# Fitting a minibinder to a helix and a strand edge

An exposed β-strand beside a helix poses two chemical problems at once. The strand's backbone can accept a partner only in a narrow range of geometries, while the neighbouring side chains mix nonpolar surface with charges that are costly to remove from water. Our target, a nuclear transport factor 2 family protein from Actinomycetes, presents such a site to a 75-residue minibinder.

Target sequence: MTDDQQSGDQQNADGAQNAGDRQTIADALRTVQTYLDGLYAGDVDLLGEAFHEKARLFSATEDELVALDVPAYLAIVAGRPSPASRGDARVDEIVEVSPAGPSTVHVRVRNRYLPKQFTDDLVIVEDRGRWQIISKVWHYDLI

Starting binder: SNTIEEVWVQHMPDDPETGEKEVLIPIKYSSGTIKVKNQVFLDDLTEDEIKALIKEVAPELTEDLTEEVLSQILA

This is the structural model for those sequences.
């Protein structure tokens, strides 16, 4: 007696969604890697690639809210010694990923600019074929 | 309850200075949250050492899921 398996359409739809989610995550994580590489090297060209031109950056760690656009952020990075130039150990961590849909992924990451340990909440979007950070909100602790 | 639904291996670009091969281990939970295990460097490790490393970085994985991750790394 041969069992005839059916419902291939439902299984195919679930499998296609899972593969799409993994590809969406992989695309966002490439952007995160570019961002972390740029931060460690102090490379404003890499950071400029990682950020959407309309991105905004915020932090409430200090008494006054920090609010930056991309040019202001890149100027800060350019105006300081990079972790690589100081010989700092590179200690980065991708903590959590949360895809909202095919064009929007939240990633929590950690990185260091000693004596600060940063935790960044990044939102990464696909816009016109590019995956870029549209929002960075961070907190830091002194270590 | 929030249970592990899926685990896979994400390959990252080789370290540009050392050439080390790093993988990440994303773990998807039934809530939809995906937590990521980092610092899984594979160079010069035996199968047993890789398995021990998986258990160290991802202690929440069952033995079956640990074997699944190991299988993906070794493929």
């Amino acid at each position: 007696m041969t069992d005839d398996q059916q419902s291939g359409d439902q299984q195919n739809a679930d499998g296609a969604q899972n593969a799409g989610d993994r590809q969406t995550i992989a695309d966002a994580l490439r952007t995160v890697q570019t961002y972390l590489d740029g931060l460690y090297a102090g490379d404003v060209d890499l950071l400029g690639e990682a950020f959407h031109e309309k991105a905004r950056l915020f932090s409430a760690t200090e008494d006054e809210l920090v609010a930056l656009d991309v040019p202001a952020y890149l100027a800060i990075v350019a105006g300081r010694p990079s972790p690589a130039s100081r010989g700092d150990a590179r200690v980065d961590e991708i903590v959590e990923v949360s895809p909202a849909g095919p064009s929007t992924v939240h990633v929590r990451v950690r990185n260091r600019y000693l004596p600060k340990q940063f935790t960044d909440d990044l939102v990464i979007v696909e816009d016109r074929g590019r995956w870029q950070i549209i929002s960075k909100v961070w907190h830091y602790d002194l270590i | 309850s929030n249970t592990i639904e899926e685990v896979w291996v994400q390959h990252m670009p080789d370290d540009p200075e050392t050439g080390e091969k790093e993988v990440l281990i994303p773990i998807k939970y039934s809530s939809g949250t995906i937590k990521v295990k980092n610092q899984v460097f594979l160079d010069d490790l035996t199968e047993d050492e890789i398995k021990a490393l998986i258990k160290e970085v991802a202690p929440e994985l069952t033995e079956d899921l640990t074997e699944e991750v190991l299988s993906q790394i070794l493929a």

All structures and outcomes here come from computational prediction and evaluation of the interface, not from measurement.

At the start, the binder's third strand pairs with the target strand around Val95 and Val97, and its first strand lies against the target helix bearing Arg22, Ile25 and Ala26. Each mutant is made from the running best and compared with it.

## 1. Q10L and D15A

Binder Gln10, on the first strand, rests against target Ala26, while binder Asp15 sits in a loop with no steady partner. Both become nonpolar. This variant's engagement with the target likely fades sharply, and the starting design remains the running best.

No reliable bound arrangement emerges, so there are no new contacts to inspect. Either polar group may matter, but the two mutations cannot be separated.

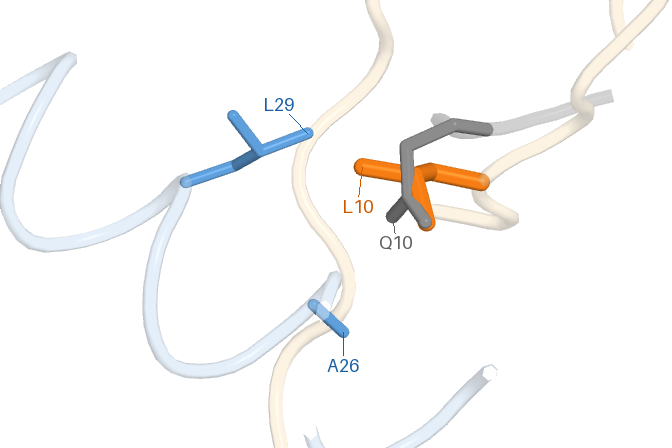
Q10L beside target Ala26 and Leu29, with the old side chain in gray, the new one in orange and target residues in blue. Only one of the repeated predictions is pictured each time, with dashes for its possible hydrogen bonds; only those that persist from model to model count as bonds in the text.

## 2. E22R

Binder Glu22, on the second strand, has no lasting contact with the target. The E22R variant, which reverses its charge, is predicted to leave this binder far better able to bind, and it becomes the running best.

The new arginine lies against target Gln33 and forms a salt bridge with Asp37, despite the like charge of target Arg90 nearby. Binder Met12, Pro16 and Leu24 also gain contacts with target Arg30, Asp37 and Leu29, respectively. A long, positive side chain plausibly anchors this part of the binder to the helix and lets its neighbours settle.

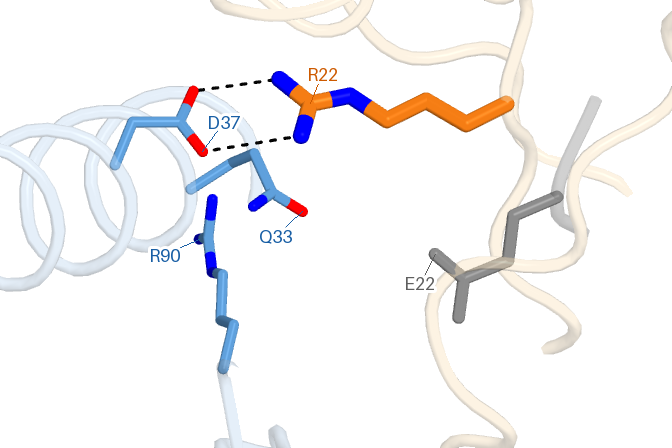
E22R with target Gln33, Asp37 and Arg90.

## 3. E6L and V36E

Let's talk about E6L and V36E. Binder Glu6, on the first strand, forms a salt bridge with target Arg22, and binder Val36, on the third, touches target Ile94. Together the mutations are predicted to hurt binding severely, and both are dropped.

The complex can no longer be modelled with confidence. Losing a charge pair and pushing a carboxylate toward nonpolar surface could each be costly, and we cannot apportion the blame.

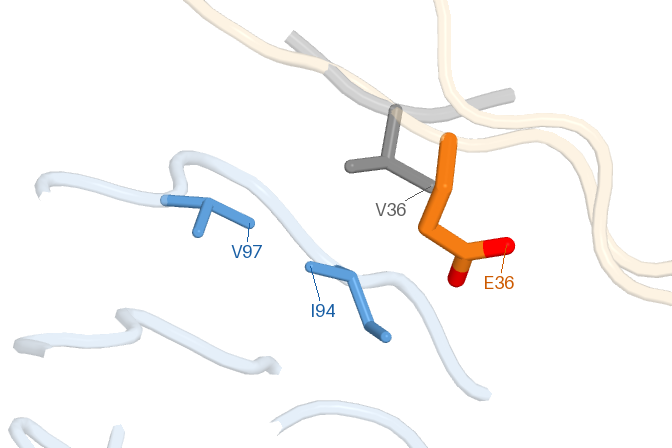
V36E with target Ile94 and Val97.

## 4. N2D

Binder Asn2 lies in a loop at the amino terminus, without a steady target contact. The N2D variant's engagement with the target likely intensifies, so this mutation joins E22R in the running best.

Asp2 has no partner either. Elsewhere, binder Asp15 gains a salt bridge to target Arg90, and binder Val36 replaces Thr33 against target Glu96, while a hydrogen bond from binder Gln39 to target Asp92 disappears. The new bridge may contribute, but the contacts do not explain how N2D would bring it about.

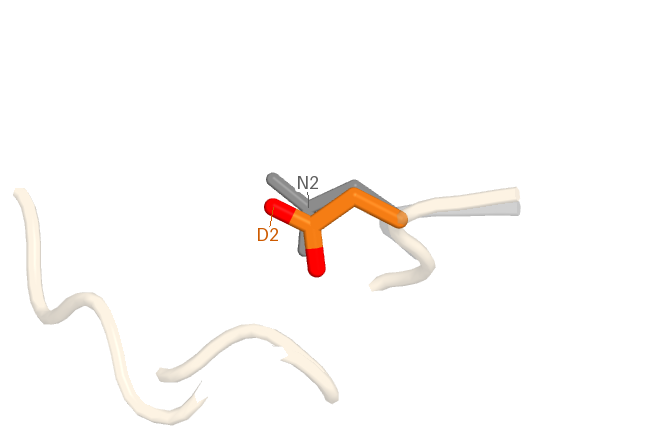
N2D, with no target residue close enough to be drawn.

## 5. L45A

Binder Leu45 is another loop residue that makes no regular contact with the target. The L45A variant is expected to leave the binder about as able to bind as before, and it is not carried forward.

Ala45 likewise stays off the target, and binder Glu6 adds some packing against target Arg22. The interface seems to have little need for leucine's bulk here.

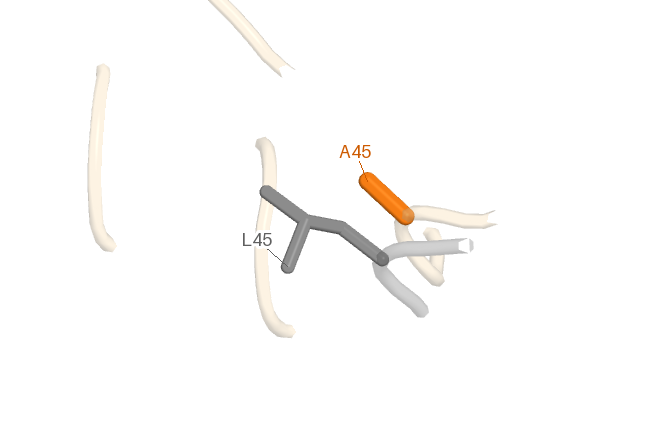
L45A, with no target residue near enough to show.

## 6. I34F

Consider I34F, on the third strand. Binder Ile34 meets target Val97 through both packing and a backbone hydrogen bond. The mutation greatly hurts predicted binding, so isoleucine stays.

Phe34 keeps the hydrogen bond and touches target Ile25, Val97 and Pro99. Although some contacts appear elsewhere, binder Trp8 loses target Ile25, binder Glu17 loses target Tyr40, and the bridge from binder Asp15 to target Arg90 breaks. The ring may be too bulky to fit without shifting the binder. One residue can gain contacts while the whole interface suffers.

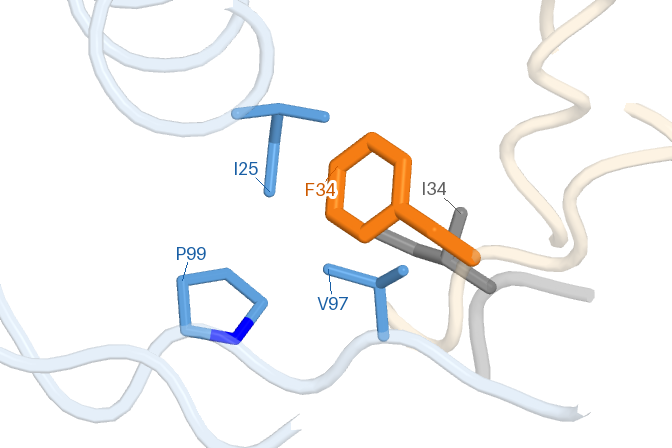
I34F with target Ile25, Val97 and Pro99.

## 7. P16Y

Binder Pro16, in the loop between the first two strands, sits against target Asp37. The P16Y variant's engagement with the target likely falls steeply, and the running best is unchanged.

Tyr16 reaches target Asp37, Ala41 and Leu46 and hydrogen-bonds to Asp43. However, its neighbours Asp15 and Glu17 let go of target Arg90 and Tyr40, and binder Gln10 loses its hydrogen bond to the backbone of target Ala26. Proline restricts backbone rotation, so it may hold the loop in a shape that serves the residues on either side.

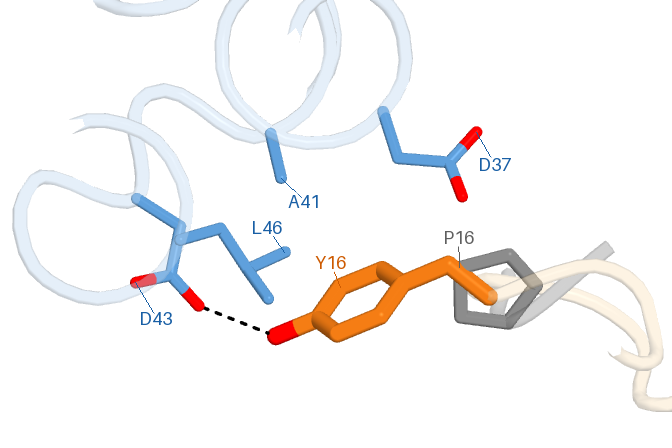
P16Y with target Asp37, Ala41, Asp43 and Leu46.

## 8. T33W

Binder Thr33, on the third strand, only grazes target Glu96. The T33W variant is predicted to leave the binder much less able to bind, and it is set aside.

Trp33 makes fuller contact with Glu96, and binder Met12 reaches target Leu29. In exchange, binder Gln10 loses its hydrogen bond, Asp15 its salt bridge and Leu24 its contact with target Ile94. A large ring against a charged side chain is probably poor compensation.

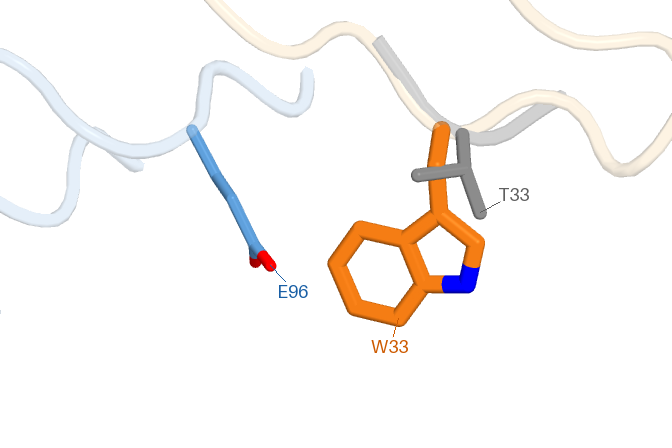
T33W with target Glu96.

## 9. W8Y

Let's turn to W8Y. Binder Trp8, on the first strand, covers Arg22 and Ile25 of the target helix. The mutation is expected to hurt binding badly, so tryptophan is retained.

Tyr8 still touches target Arg22 but misses Ile25. Binder Asp15, Glu17 and Leu24 also lose their links to target Arg90, Tyr40 and Ile94. The smaller, more polar ring apparently cannot span the same patch of helix.

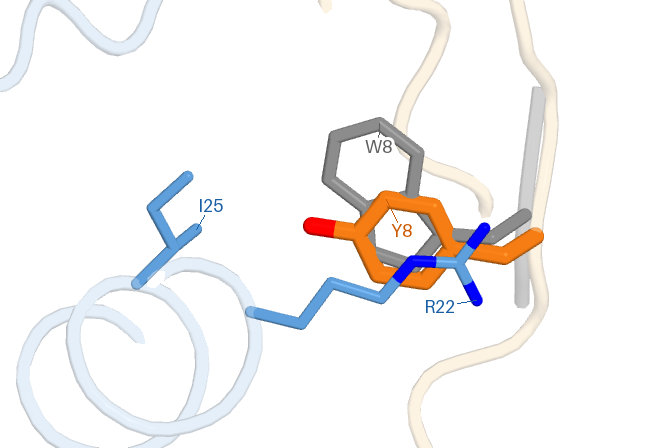
W8Y with target Arg22 and Ile25.

## 10. I34V

This mutation trims one carbon from binder Ile34, the partner of target Val97. The I34V variant's engagement with the target likely fades, and the running best stands.

Val34 keeps both the packing and the backbone bond with Val97. Further along, binder Val36 loses its backbone bond to target Val95, and binder Asp15 loses its bridge. Since phenylalanine also fares poorly, this position seems to need a closely matched size to seat the strand.

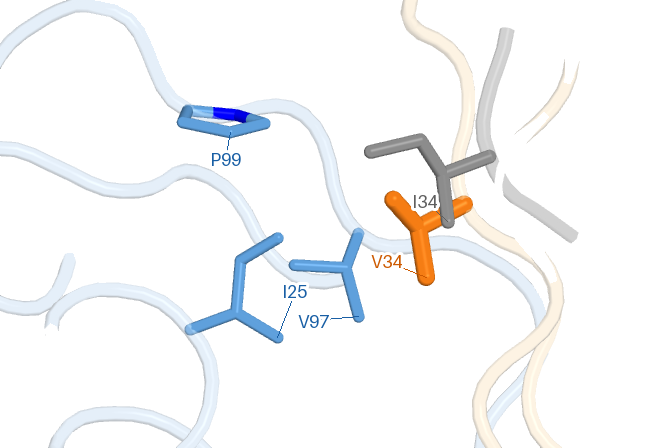
I34V with target Ile25, Val97 and Pro99.

## 11. V36I

Binder Val36 nestles against target Ile94, Glu96 and Val97 and shares a backbone hydrogen bond with Val95. The V36I variant is modelled as less able to bind the target, and it is discarded.

Ile36 preserves that bond and touches target Ile94, Val95 and Val97. Small packing gains elsewhere come with the loss of the binder's Gln10 hydrogen bond, Asp15 bridge and Glu17 contact. Where strands already pair closely, one extra carbon may be enough to tilt the binder.

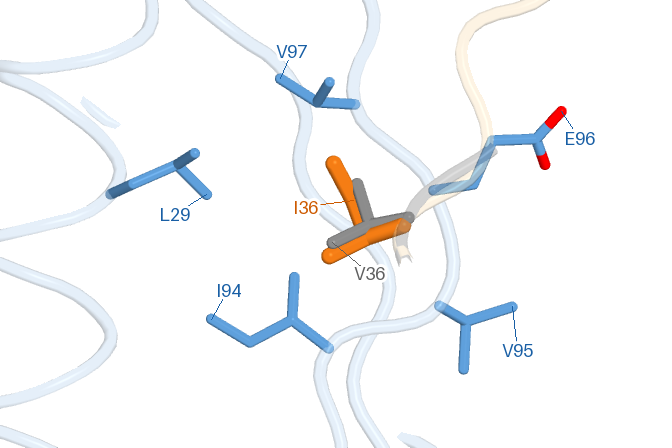
V36I with target Leu29, Ile94, Val95, Glu96 and Val97.

## 12. Q10M and N38T

Now take Q10M with N38T. Binder Gln10 touches target Ala26 and hydrogen-bonds to its backbone. Binder Asn38, on the third strand, touches target Glu93 and hydrogen-bonds to the backbone of Ile94. Replacing both amides hurts predicted binding, and neither mutation is kept.

Met10 spreads over target Ile25, Ala26 and Leu29, whereas Thr38 hardly reaches Glu93 and Ile94. Both hydrogen bonds are gone. The added nonpolar contact seems not to repay the losses, although either mutation could be responsible.

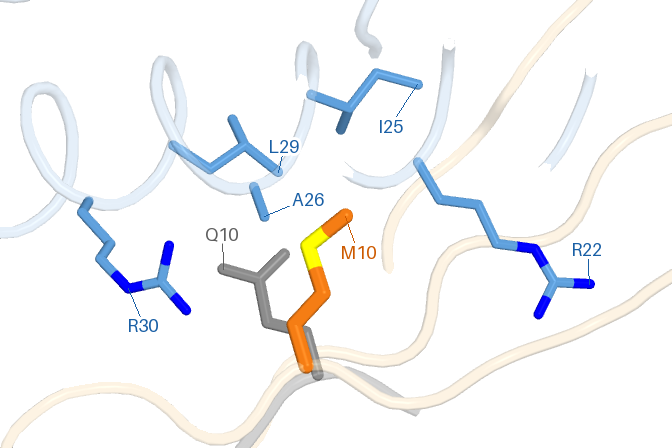
Q10M with target Arg22, Ile25, Ala26, Leu29 and Arg30.

## 13. P26L

Binder Pro26 lies on the second strand, with no persistent target contact. The P26L variant's engagement with the target likely remains about steady, so the running best does not change.

Leu26 just brushes target Ile25, Leu29 and Val97. Binder Met12 and Thr33 gain packing, while Gln10 loses its hydrogen bond and Glu17 its contact with target Tyr40. These changes may roughly cancel.

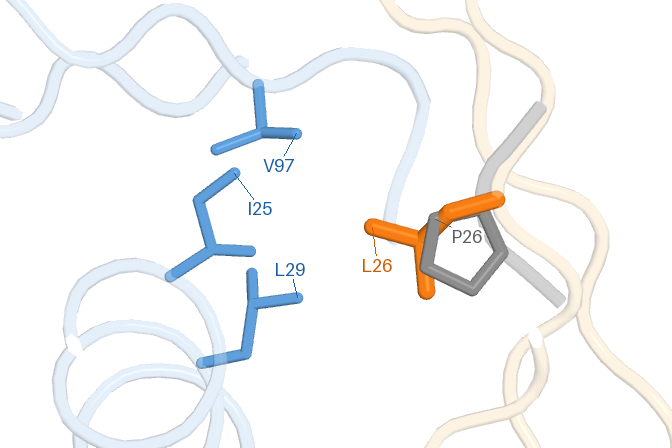
P26L with target Ile25, Leu29 and Val97.

## 14. R22Y

Binder Arg22 lies along target Gln33 and pairs with Asp37, close to Arg90. The R22Y variant is predicted to leave the binder far less able to bind, and arginine stays.

Tyr22 makes only glancing contact with target Gln33 and Ile94. The bridge to target Asp37 is lost, as is the one from binder Asp15 to target Arg90. With both glutamate and tyrosine doing much worse here, a positive charge that reaches Asp37 is probably what counts.

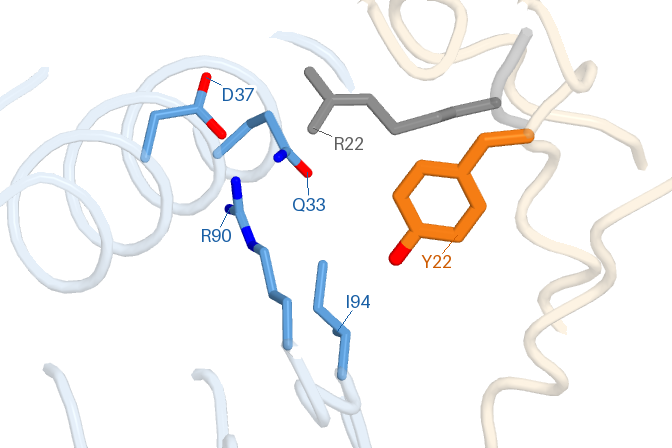
R22Y with target Gln33, Asp37, Arg90 and Ile94.

## 15. P26L and L42K

Let's look at P26L together with L42K. Neither binder Pro26 nor Leu42, which sits in a loop, steadily touches the target. The pair is predicted to help binding, and both mutations enter the running best.

Leu26 again skims target Ile25, Leu29 and Val97, and Lys42 finds no stable partner. Because P26L alone makes little difference, the gain points to L42K, either by itself or in cooperation with Leu26. Lysine may suit an exposed loop better than leucine, but the contacts offer no explanation.

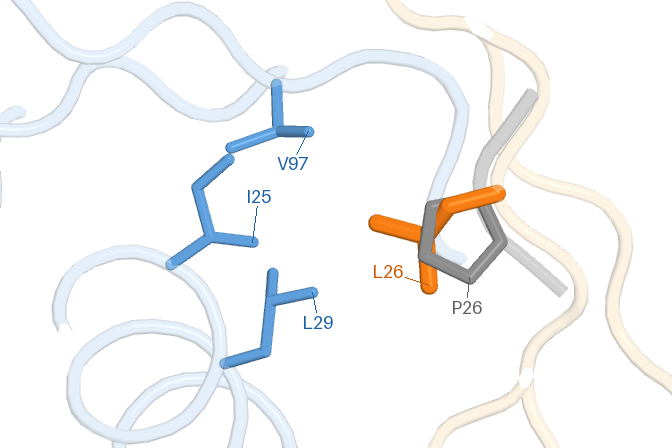
P26L in the double mutant, with target Ile25, Leu29 and Val97.

## 16. E6Q and I34N

Binder Glu6 forms its salt bridge with target Arg22, and binder Ile34 packs and pairs backbones with target Val97. With both changed to amides, engagement with the target likely weakens, and the mutant is not kept.

Gln6 holds target Arg22 by a hydrogen bond alone. Asn34 retains the Val97 contacts and adds a bond to that residue's backbone, while binder Gln10 loses its bond to target Ala26. The cost may come from the missing charge pair, from placing a polar group in nonpolar surroundings, or from both.

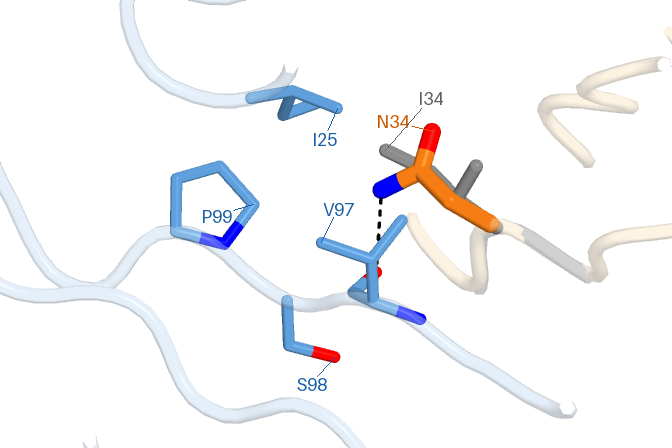
I34N with target Ile25, Val97, Ser98 and Pro99.

## What this target wants from a binder

The best design overall is mutant 15, carrying N2D, E22R, P26L and L42K. It is predicted to bind far better than the start, and its interface is modelled with confidence.

Final binder: SDTIEEVWVQHMPDDPETGEKRVLILIKYSSGTIKVKNQVFKDDLTEDEIKALIKEVAPELTEDLTEEVLSQILA

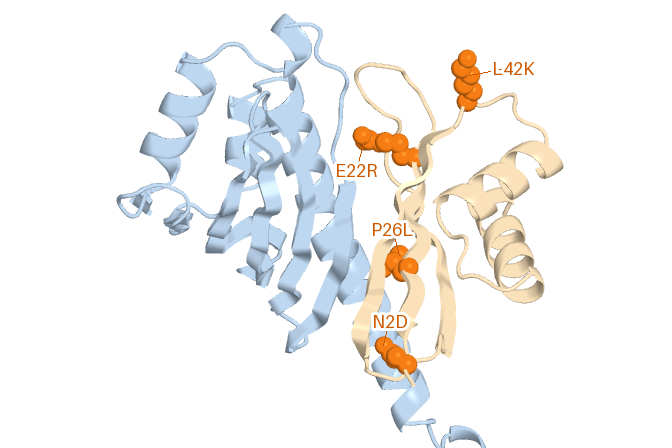
The final complex, with the target in pale blue, the binder in pale orange and side chains that differ from the start as orange spheres.

Along the target strand, the predictions favor backbone pairing from binder positions 34 and 36 to target Val97 and Val95, with branched nonpolar side chains of just the fitting size: isoleucine at 34 and valine at 36. Along the helix, they favor a broad aromatic ring at binder position 8 and a long positive side chain at 22 that reaches target Asp37. Binder Leu24 supplies nonpolar contact to both helix and strand.

In the binder's loop, they favor proline at 16, flanked by Asp15 facing target Arg90 and Glu17 against target Tyr40. The Asp15 bridge disappears in many poorer mutants, though it may be a sign of good seating as much as a cause. An acid at binder position 6 and amides at 10 and 38 also look worth keeping, but that evidence comes only from double mutants. Binder Asp2 and Lys42, the latter alongside Leu26, are favored without an evident direct contact.

The predictions argue against bulky aromatics at binder positions 16, 33 and 34, against shrinking 8 or 34 or enlarging 36, and against giving up the positive charge at 22. At this site, they generally favor preserving the fit across strand, helix and loop over adding contacts at any one residue.